# Design review: a helical minibinder against a LuxR family regulator

Target, a bacterial LuxR family transcriptional regulator: MKALLGTLLLAAAVPAAAGPAPASPLLGSWSVDLTRLPIPPEARPKSVTITYSDAGAGKWRADVVVMRPDGSKDHAESVYPLDGTSVPVTGNFEADTTAARLPEANVMIMALAKGGIPASTRIYAVAPDGKTMTETAVYFRDGQPVMRTNYFTRVK

Starting minibinder: MEKKKILIELYRKMKKKNSKMAWFLLLQLVLLYPDEDAKRAVSEWKEEMKRNPNILSPELVDIFEKLTKGL

A model of the two together, with the target as the first chain:
Amino acid sequence: MKALLGTLLLAAAVPAAAGPAPASPLLGSWSVDLTRLPIPPEARPKSVTITYSDAGAGKWRADVVVMRPDGSKDHAESVYPLDGTSVPVTGNFEADTTAARLPEANVMIMALAKGGIPASTRIYAVAPDGKTMTETAVYFRDGQPVMRTNYFTRVK
Amino acid sequence: MEKKKILIELYRKMKKKNSKMAWFLLLQLVLLYPDEDAKRAVSEWKEEMKRNPNILSPELVDIFEKLTKGL
């Protein structure tokens, strides 16, 4: 899951904070704005969707589905508590563990690692309108630090 | 070398080269190992911010303070 840029799929008409207040506005499904990806158009996926859901027992589940230009899909998933405990990630070629905390209801910080070596740090923040989310990701490529911000719109 | 020591080493190396990237590594340290080593690293970072107050946006400063409030 290189930021996809490796994470990452569309806007719904339903407000993020609709009905009974959800535990976090991060919960739900998010589609990346492909036009704002900091990569050439020919390298872009057809879509990227992140779904955060309540997995019970104080844990969340993250599902990241990437559709490649040929229509094939990559699917990364993890189930994690929000106390910084490191857990396995499956389906992510750049990381085998993740850990997360919620310093605010609308902000999640994730630490991704592979073989015990930091792979990336990611900050997810939902805007006050509940409809947009940013991912600020820092990782290393060929020993050099890379920082990128990706933009998501709520699908549901 | 244990995972925490590797992270601290990377943080300190990046502190000299790229303060924003060092900050992101510091967040991992605080997230994974909220202990005396993390507390010390946070204090060092806060002194650096005093010398370079424009390293982070106000929004990122706020997130950092909220994440580290318990240290």

The site lay across a set of target strands that presented Ile109, Ala111, Pro118, Thr121, Ile123, Val138, Phe140, Pro145 and Met147. This surface was largely nonpolar, with Arg101 and the loop residue Glu104 at one edge. Helix 2 of the starting binder crossed the middle, while helix 1 reached Pro118 and Phe140 and helix 4 met the charged edge.

All structures and binding outcomes described here were computed, and none was measured. Each mutant was compared with the parent sequence, meaning the best design at that point. Residues numbered up to 71 belong to the binder unless stated otherwise, and higher numbers belong to the target.

## Helix 2 and the central strands

M21E+L31E was predicted to be a far poorer binder than the parent sequence, and the model could not place it reliably. Met21 had rested on Pro145 and Met147, while Leu31 had occupied a patch including Ala99, Arg101, Ile109 and Ala111. Burying carboxylates at these mostly nonpolar spots was probably costly, even with Arg101 nearby.

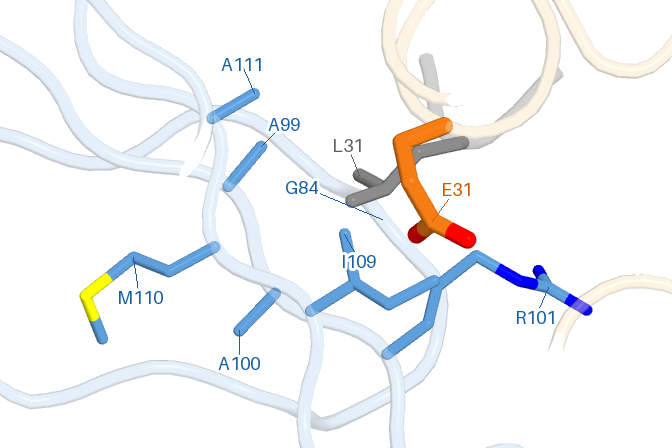
L31E beside target Ala99, Arg101, Ile109 and Ala111, with the old side chain gray, the new one orange and target residues blue. The close-ups each come from a single predicted structure, whose polar contacts are dashed; some don't hold up in repeat predictions, and the text doesn't count them.

Judged against the parent sequence, the modelled hold of L32F+L67G was much looser, with no dependable docking arrangement. Leu32 had touched Ala111, and Leu67 had covered Arg101 and Ile109. Glycine removed that covering side chain and tends to destabilize helices, while phenylalanine may have been too bulky beside Ala111.

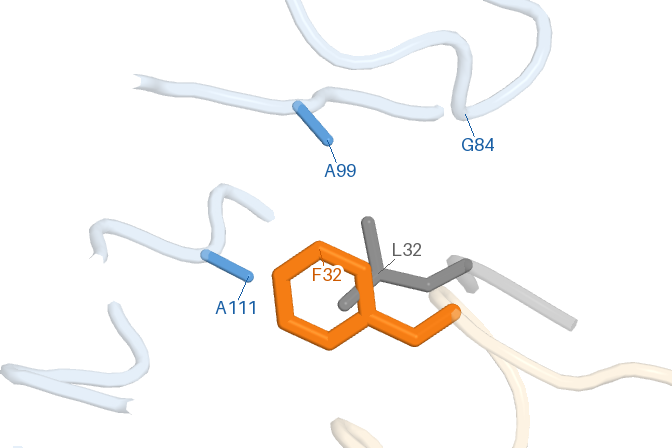
L32F with target Gly84, Ala99 and Ala111.

The F24L+I63P mutant was expected to bind less avidly than the parent sequence, and its position on the target was uncertain. The Phe24 ring had spanned Thr121, Ile123, Thr136, Val138 and Met147, an area that leucine would cover less fully. Ile63 had touched Val107, and a proline there could also have distorted helix 4.

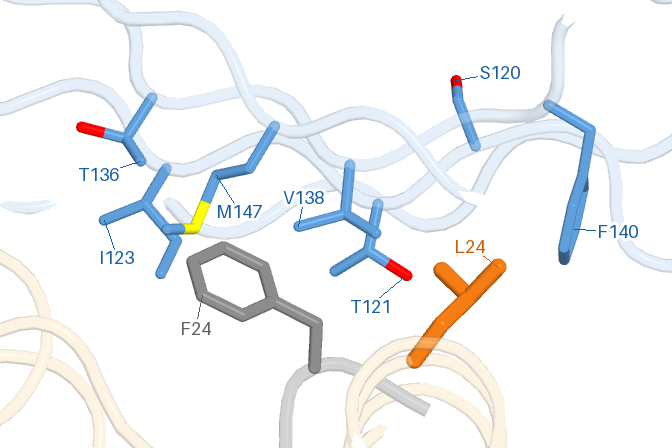
F24L with target Thr121, Ile123, Thr136, Val138 and Met147.

M21L+L31R severely impaired predicted binding and yielded no trustworthy complex. Leucine preserved the nonpolar character of position 21, so arginine was the likelier culprit. It brought a long, positive side chain to the patch Leu31 had filled, next to the target's own Arg101. The starting design remained the parent sequence.

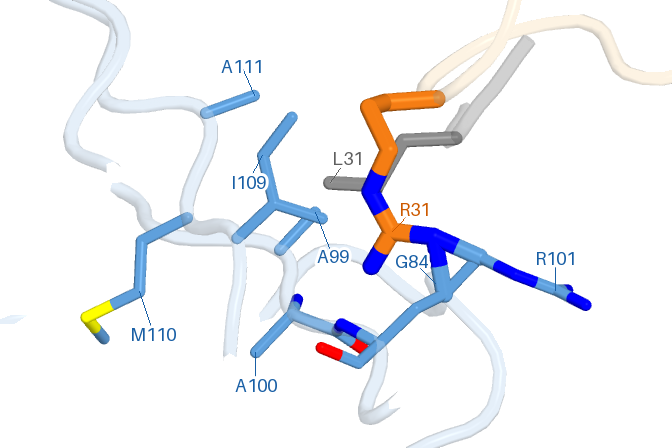
L31R with target Ala99, Arg101, Ile109 and Ala111.

## Along the flanks of helix 2

In the model, W23F+A41V rendered the binder much stickier toward the target, and it became the parent sequence. Trp23 had leaned on Ile123, whereas Phe23 made no persistent contact. Position 41, in helix 3, stayed off the interface with either residue. The contacts did not explain the gain, which may have come from better packing within the binder.

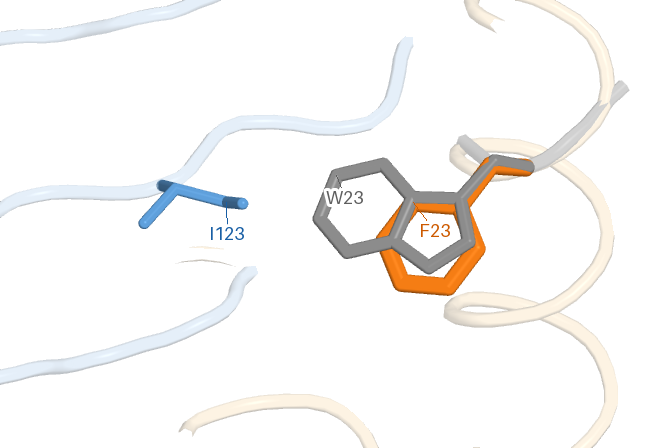
W23F with target Ile123.

M21I+L32V was likely on par with the parent sequence in predicted binding, and it was not kept. Ile21 met the same Val138, Pro145, Val146 and Met147 as the methionine had, suggesting that this patch accepted a branched nonpolar residue. The shorter Val32 only grazed Ala111, and Gln28 exchanged a hydrogen bond to the Ser120 backbone for one to the Leu112 backbone.

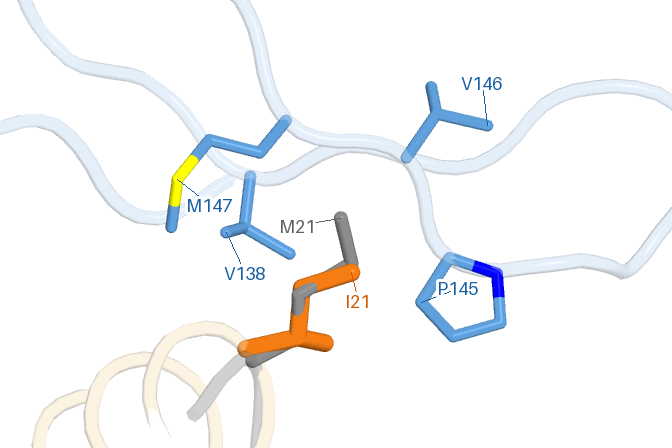
M21I with target Val138, Pro145, Val146 and Met147.

## Where helices 2 and 4 meet the strands

The computed grip of Q28K+L31R was far weaker than that of the parent sequence, and no convincing complex emerged. Gln28 had hydrogen-bonded to Thr121 and the Ser120 backbone. Its amide could both donate and accept such bonds, whereas lysine can only donate. With Arg31 alongside, the mutant also carried added positive charge into a mostly nonpolar region.

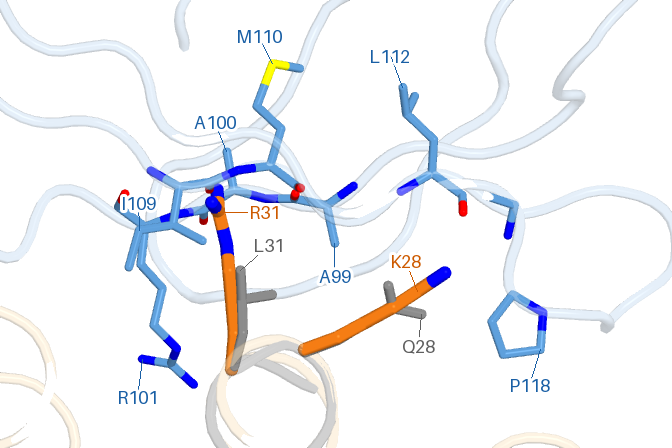
Q28K+L31R laid onto the earlier design's pose, with target Ala99, Arg101, Ile109, Leu112 and Pro118.

The F24I+I63F mutant was predicted to bind much less avidly than the parent sequence. The binder shifted, so that Ile24 left the patch around Thr121 and Ile123 for Phe140 and Pro145. Phe63 moved from the Val107 area onto Ile123, Val138 and Met147. The new ring thus took over part of the old Phe24 site, apparently at the expense of the overall fit.

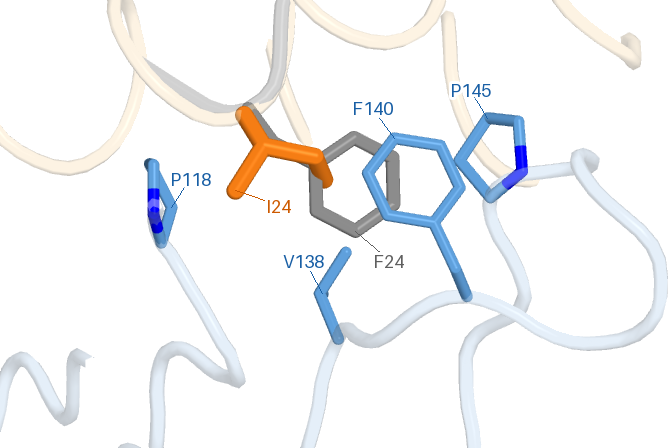
F24I with the old binder laid onto the new pose, showing target Pro118, Val138, Phe140 and Pro145.

V30Y+L67W greatly weakened binding in the prediction. Val30 had just brushed Arg101, and Tyr30 found no lasting partner. Trp67 kept the leucine's contacts with Arg101 and Ile109 and added Pro103, while Leu31 lost touch with Ala100. These small changes hardly accounted for the drop, though the larger rings may have crowded helices 2 and 4.

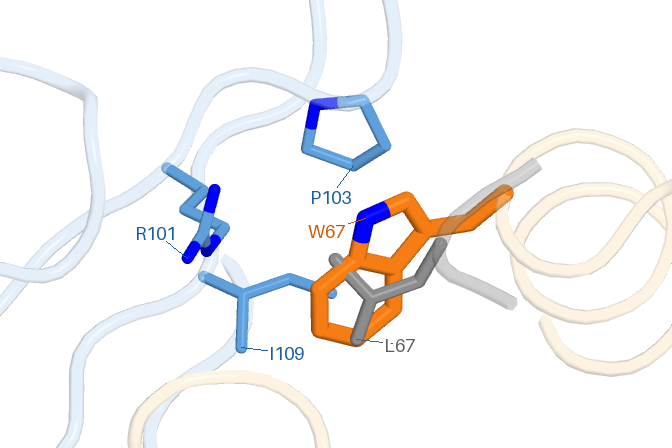
L67W with target Arg101, Pro103 and Ile109.

F24I+L31R left the modelled binder far less sticky than the parent sequence, with no well-defined placement. It removed both the broad ring over Ile123 and Val138 and the leucine over Ile109 and Ala111. Arg31 had now accompanied a large decline with each of several partner replacements, which implicated it, although it was never tested alone.

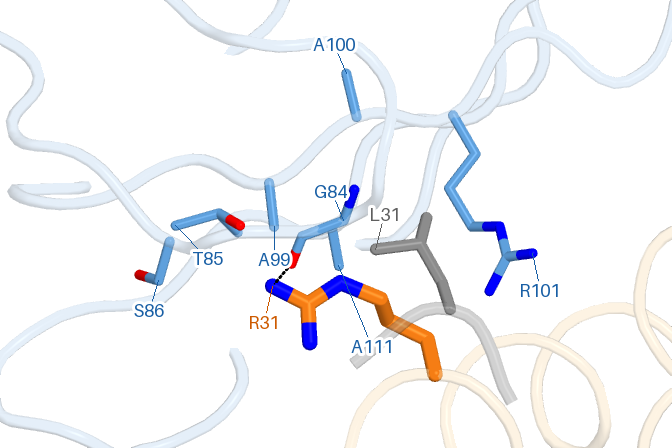
L31R with target Gly84, Ala99, Arg101 and Ala111.

L27W+Q28N was likely a much poorer binder than the parent sequence, and the model settled on no clear arrangement. Leu27 had sat against Ile123, where tryptophan may not have had room. Asparagine retained the amide of Gln28 but was a methylene shorter, perhaps too short to reach Thr121 and the Ser120 backbone.

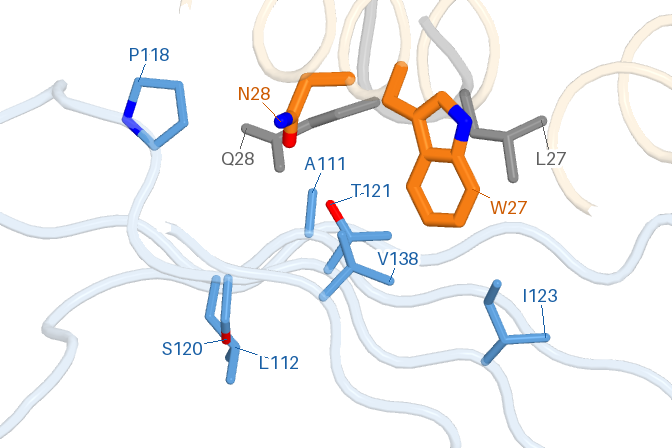
L27W+Q28N with target Ala111, Ser120, Thr121, Ile123 and Val138.

## The rim near target Pro118, Pro145 and Glu104

The predicted hold of L7Q+D62K was firmer than that of the parent sequence, which it replaced. Gln7 lay against Pro118, as the leucine had. Asp62 had been close to the like-charged Glu104, and Lys62 instead rested against it, so relief of repulsion was a plausible cause, though no salt bridge appeared. Lys3 also gained a hydrogen bond to the Gly115 backbone, while the Phe24 backbone lost one to Thr121.

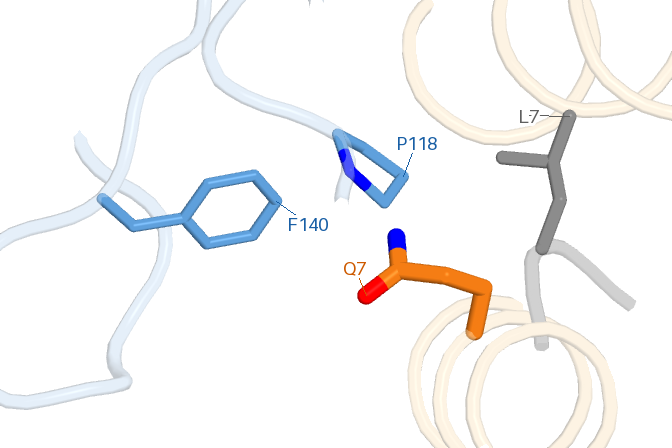
L7Q with target Pro118 and Phe140.

The Q7F+K20L mutant was expected to bind less avidly than the parent sequence. Phe7 reached Phe140 as well as Pro118, and Leu20 kept the lysine's contact with Met147. Gln28 gained hydrogen bonds to the target backbone but left Phe140, Leu32 left Ala113, and Tyr33 left Pro118. These trades gave no clear explanation, but a more hydrophobic rim had not helped here.

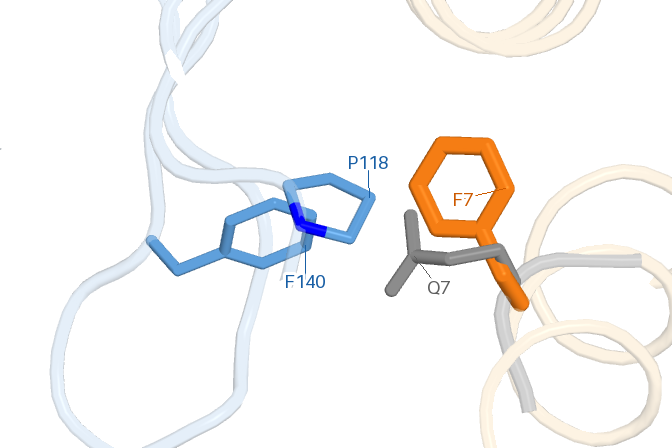
Q7F with target Pro118 and Phe140.

M21I+L60E improved predicted binding and was carried forward as the parent sequence. Ile21 again preserved the methionine's contacts. Leu60 had scarcely reached Ile123, and Glu60 had no stable contact, so a charge there may have suited an exposed position. Leu25 gained Pro145, and Lys66 gained a backbone hydrogen bond with Arg101. The earlier neutral result with M21I hinted that L60E mattered, but that mutant had differed at other positions too.

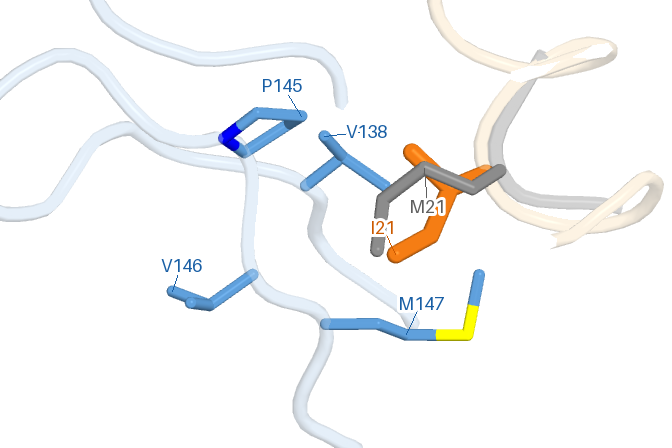
M21I with target Val138, Pro145, Val146 and Met147.

Q7L+L32M made the modelled binder no more or less sticky, so the parent sequence stayed. Leu7 only skimmed Pro118 and Phe140, while Met32 kept Pro118 and traded Ala111 for Ala113. New hydrogen bonds, including one from Lys13 to Gln144, came alongside the loss of the contact between Leu31 and Ile109. The tolerance of Leu7 fitted the idea that D62K had driven the earlier gain.

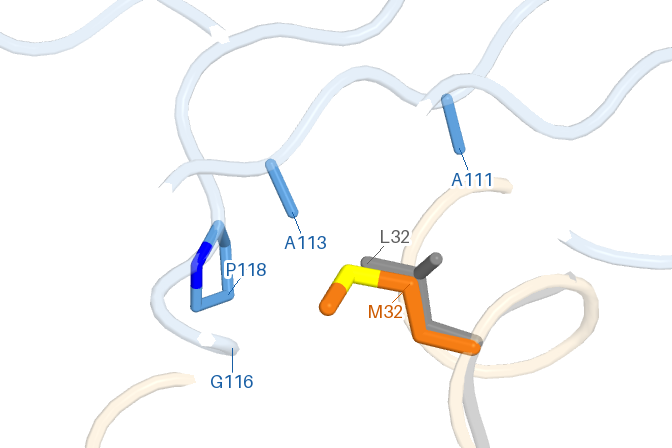
L32M with target Ala111, Ala113, Gly116 and Pro118.

F23V+K66M was predicted to be a far poorer binder than the parent sequence. Lys66 had formed a salt bridge with Glu104 and hydrogen bonds involving Arg101 and Pro103. Met66 retained only the packing against Pro103, and losing those polar links probably hurt. Phe23 had hardly touched Ile123 and Val23 made no regular contact, but the smaller residue could have loosened the binder's own packing.

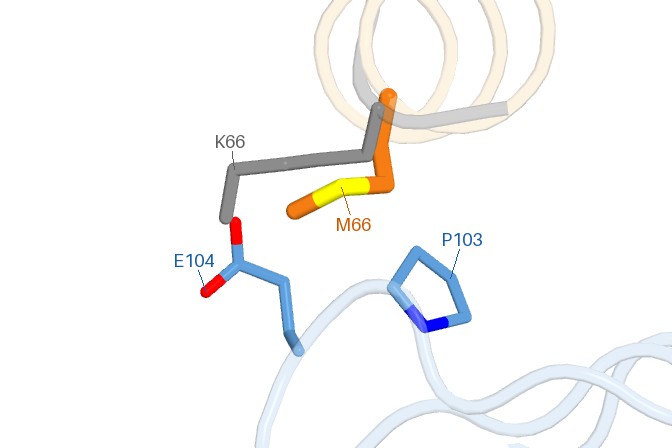
K66M with target Pro103 and Glu104.

## Across the site, from target Gly115 to Ile123

Relative to the parent sequence, the computed hold of K3L+I63A was much looser, and the binder docked differently. Lys3 had hydrogen-bonded to the Gly115 backbone and lain along Gly116 and Ile117, whereas Leu3 merely grazed Pro118. Ile63 had filled the space among Pro103, Val107, Ile109 and Ile123, but Ala63 ended up against the target's Leu9. Losing supports on both sides of the site probably freed the binder to move.

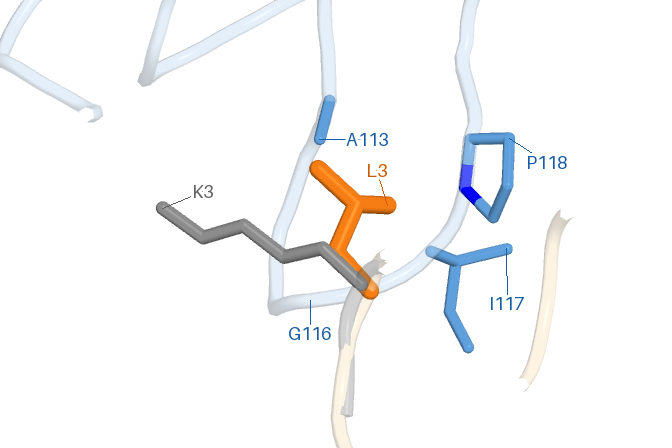
K3L with the old binder laid onto the new pose, showing target Ala113, Gly116, Ile117 and Pro118.

The L25Q+L27W mutant was expected to bind far less avidly than the parent sequence. Leu25 had covered Phe140 and Pro145, while the polar Gln25 made only glancing contacts with Pro118, Thr121 and Val138. Trp27 added Ile109 to its contact with Ile123, but Phe24 lost Thr121 and Ile21 lost Val146. The bulky ring may have kept helix 2 from seating well.

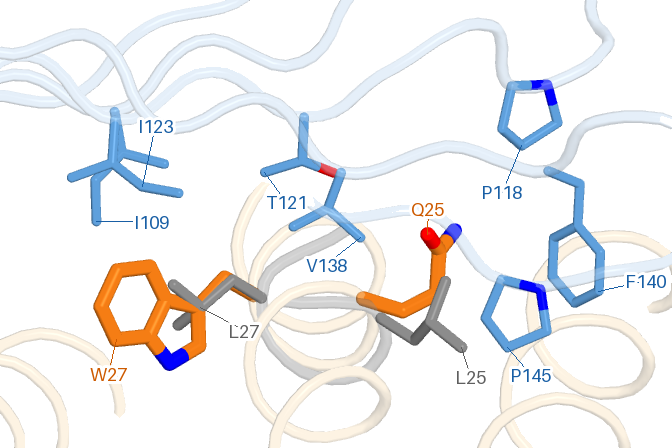
L25Q+L27W with target Ile109, Pro118, Thr121, Ile123, Phe140 and Pro145.

F24R+Y33R sharply impaired predicted binding and was set aside. Arg24 still lay on Ile123, Thr136, Val138 and Met147, but it lost Thr121 and placed a charge on a patch with no acidic partner. Arg33 gave up the hydrogen bond from Tyr33 to the Gly116 backbone and formed no steady substitute. Either change could have contributed.

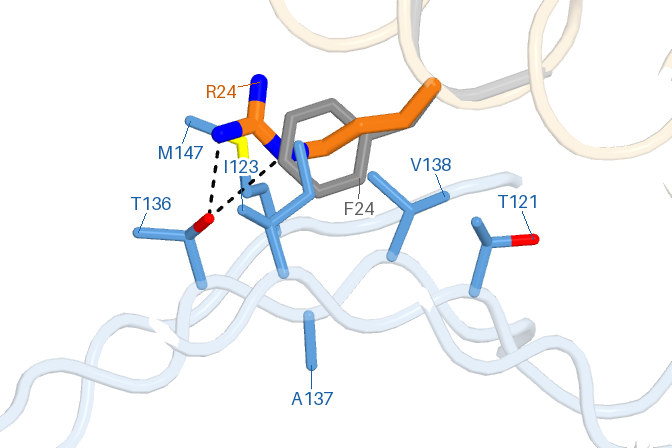
F24R with target Thr121, Ile123, Thr136, Val138 and Met147.

## The assembled interface

The best design overall carried L7Q+M21I+W23F+A41V+L60E+D62K. It was predicted to bind far better than the starting design, with a confidently modelled interface.

Final minibinder: MEKKKIQIELYRKMKKKNSKIAFFLLLQLVLLYPDEDAKRVVSEWKEEMKRNPNILSPEEVKIFEKLTKGL

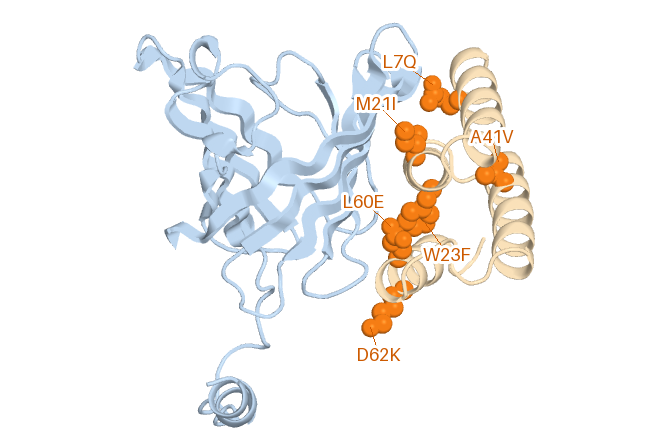
The whole final complex, with the target pale blue, the binder pale orange and the side chains that differ from the start shown as orange spheres.

## What this target wants from a binder

Every replacement was tested as part of a pair, so the preferences at single positions remained inferences. The predictions favored a nonpolar face on helix 2, with Phe24 over target Ile123, Val138 and Met147, and Leu31 over Ile109 and Ala111. Around these, they favored isoleucine or methionine at 21, leucine at 25 and 27, and glutamine at 28 to hydrogen-bond with Thr121. On helix 4, the medium-sized aliphatic residues Ile63 and Leu67 covered the surface around Ile109.

At the rim, the predictions favored polar partners: Lys62 and Lys66 beside target Glu104, and Lys3 and Tyr33 for the backbone of Gly115 and Gly116. Position 7 tolerated glutamine or leucine, and position 32 tolerated leucine, valine or methionine. Phe23, Val41 and Glu60 arrived with predicted gains despite little or no target contact, and were worth retaining.

The predictions argued against charges at 24 or 31, smaller side chains at 24 or 63, glycine or proline in helix 4, and an acidic residue facing Glu104. They also disfavored added aromatic bulk at 27, 63 or 67, even where the ring reached more of the target.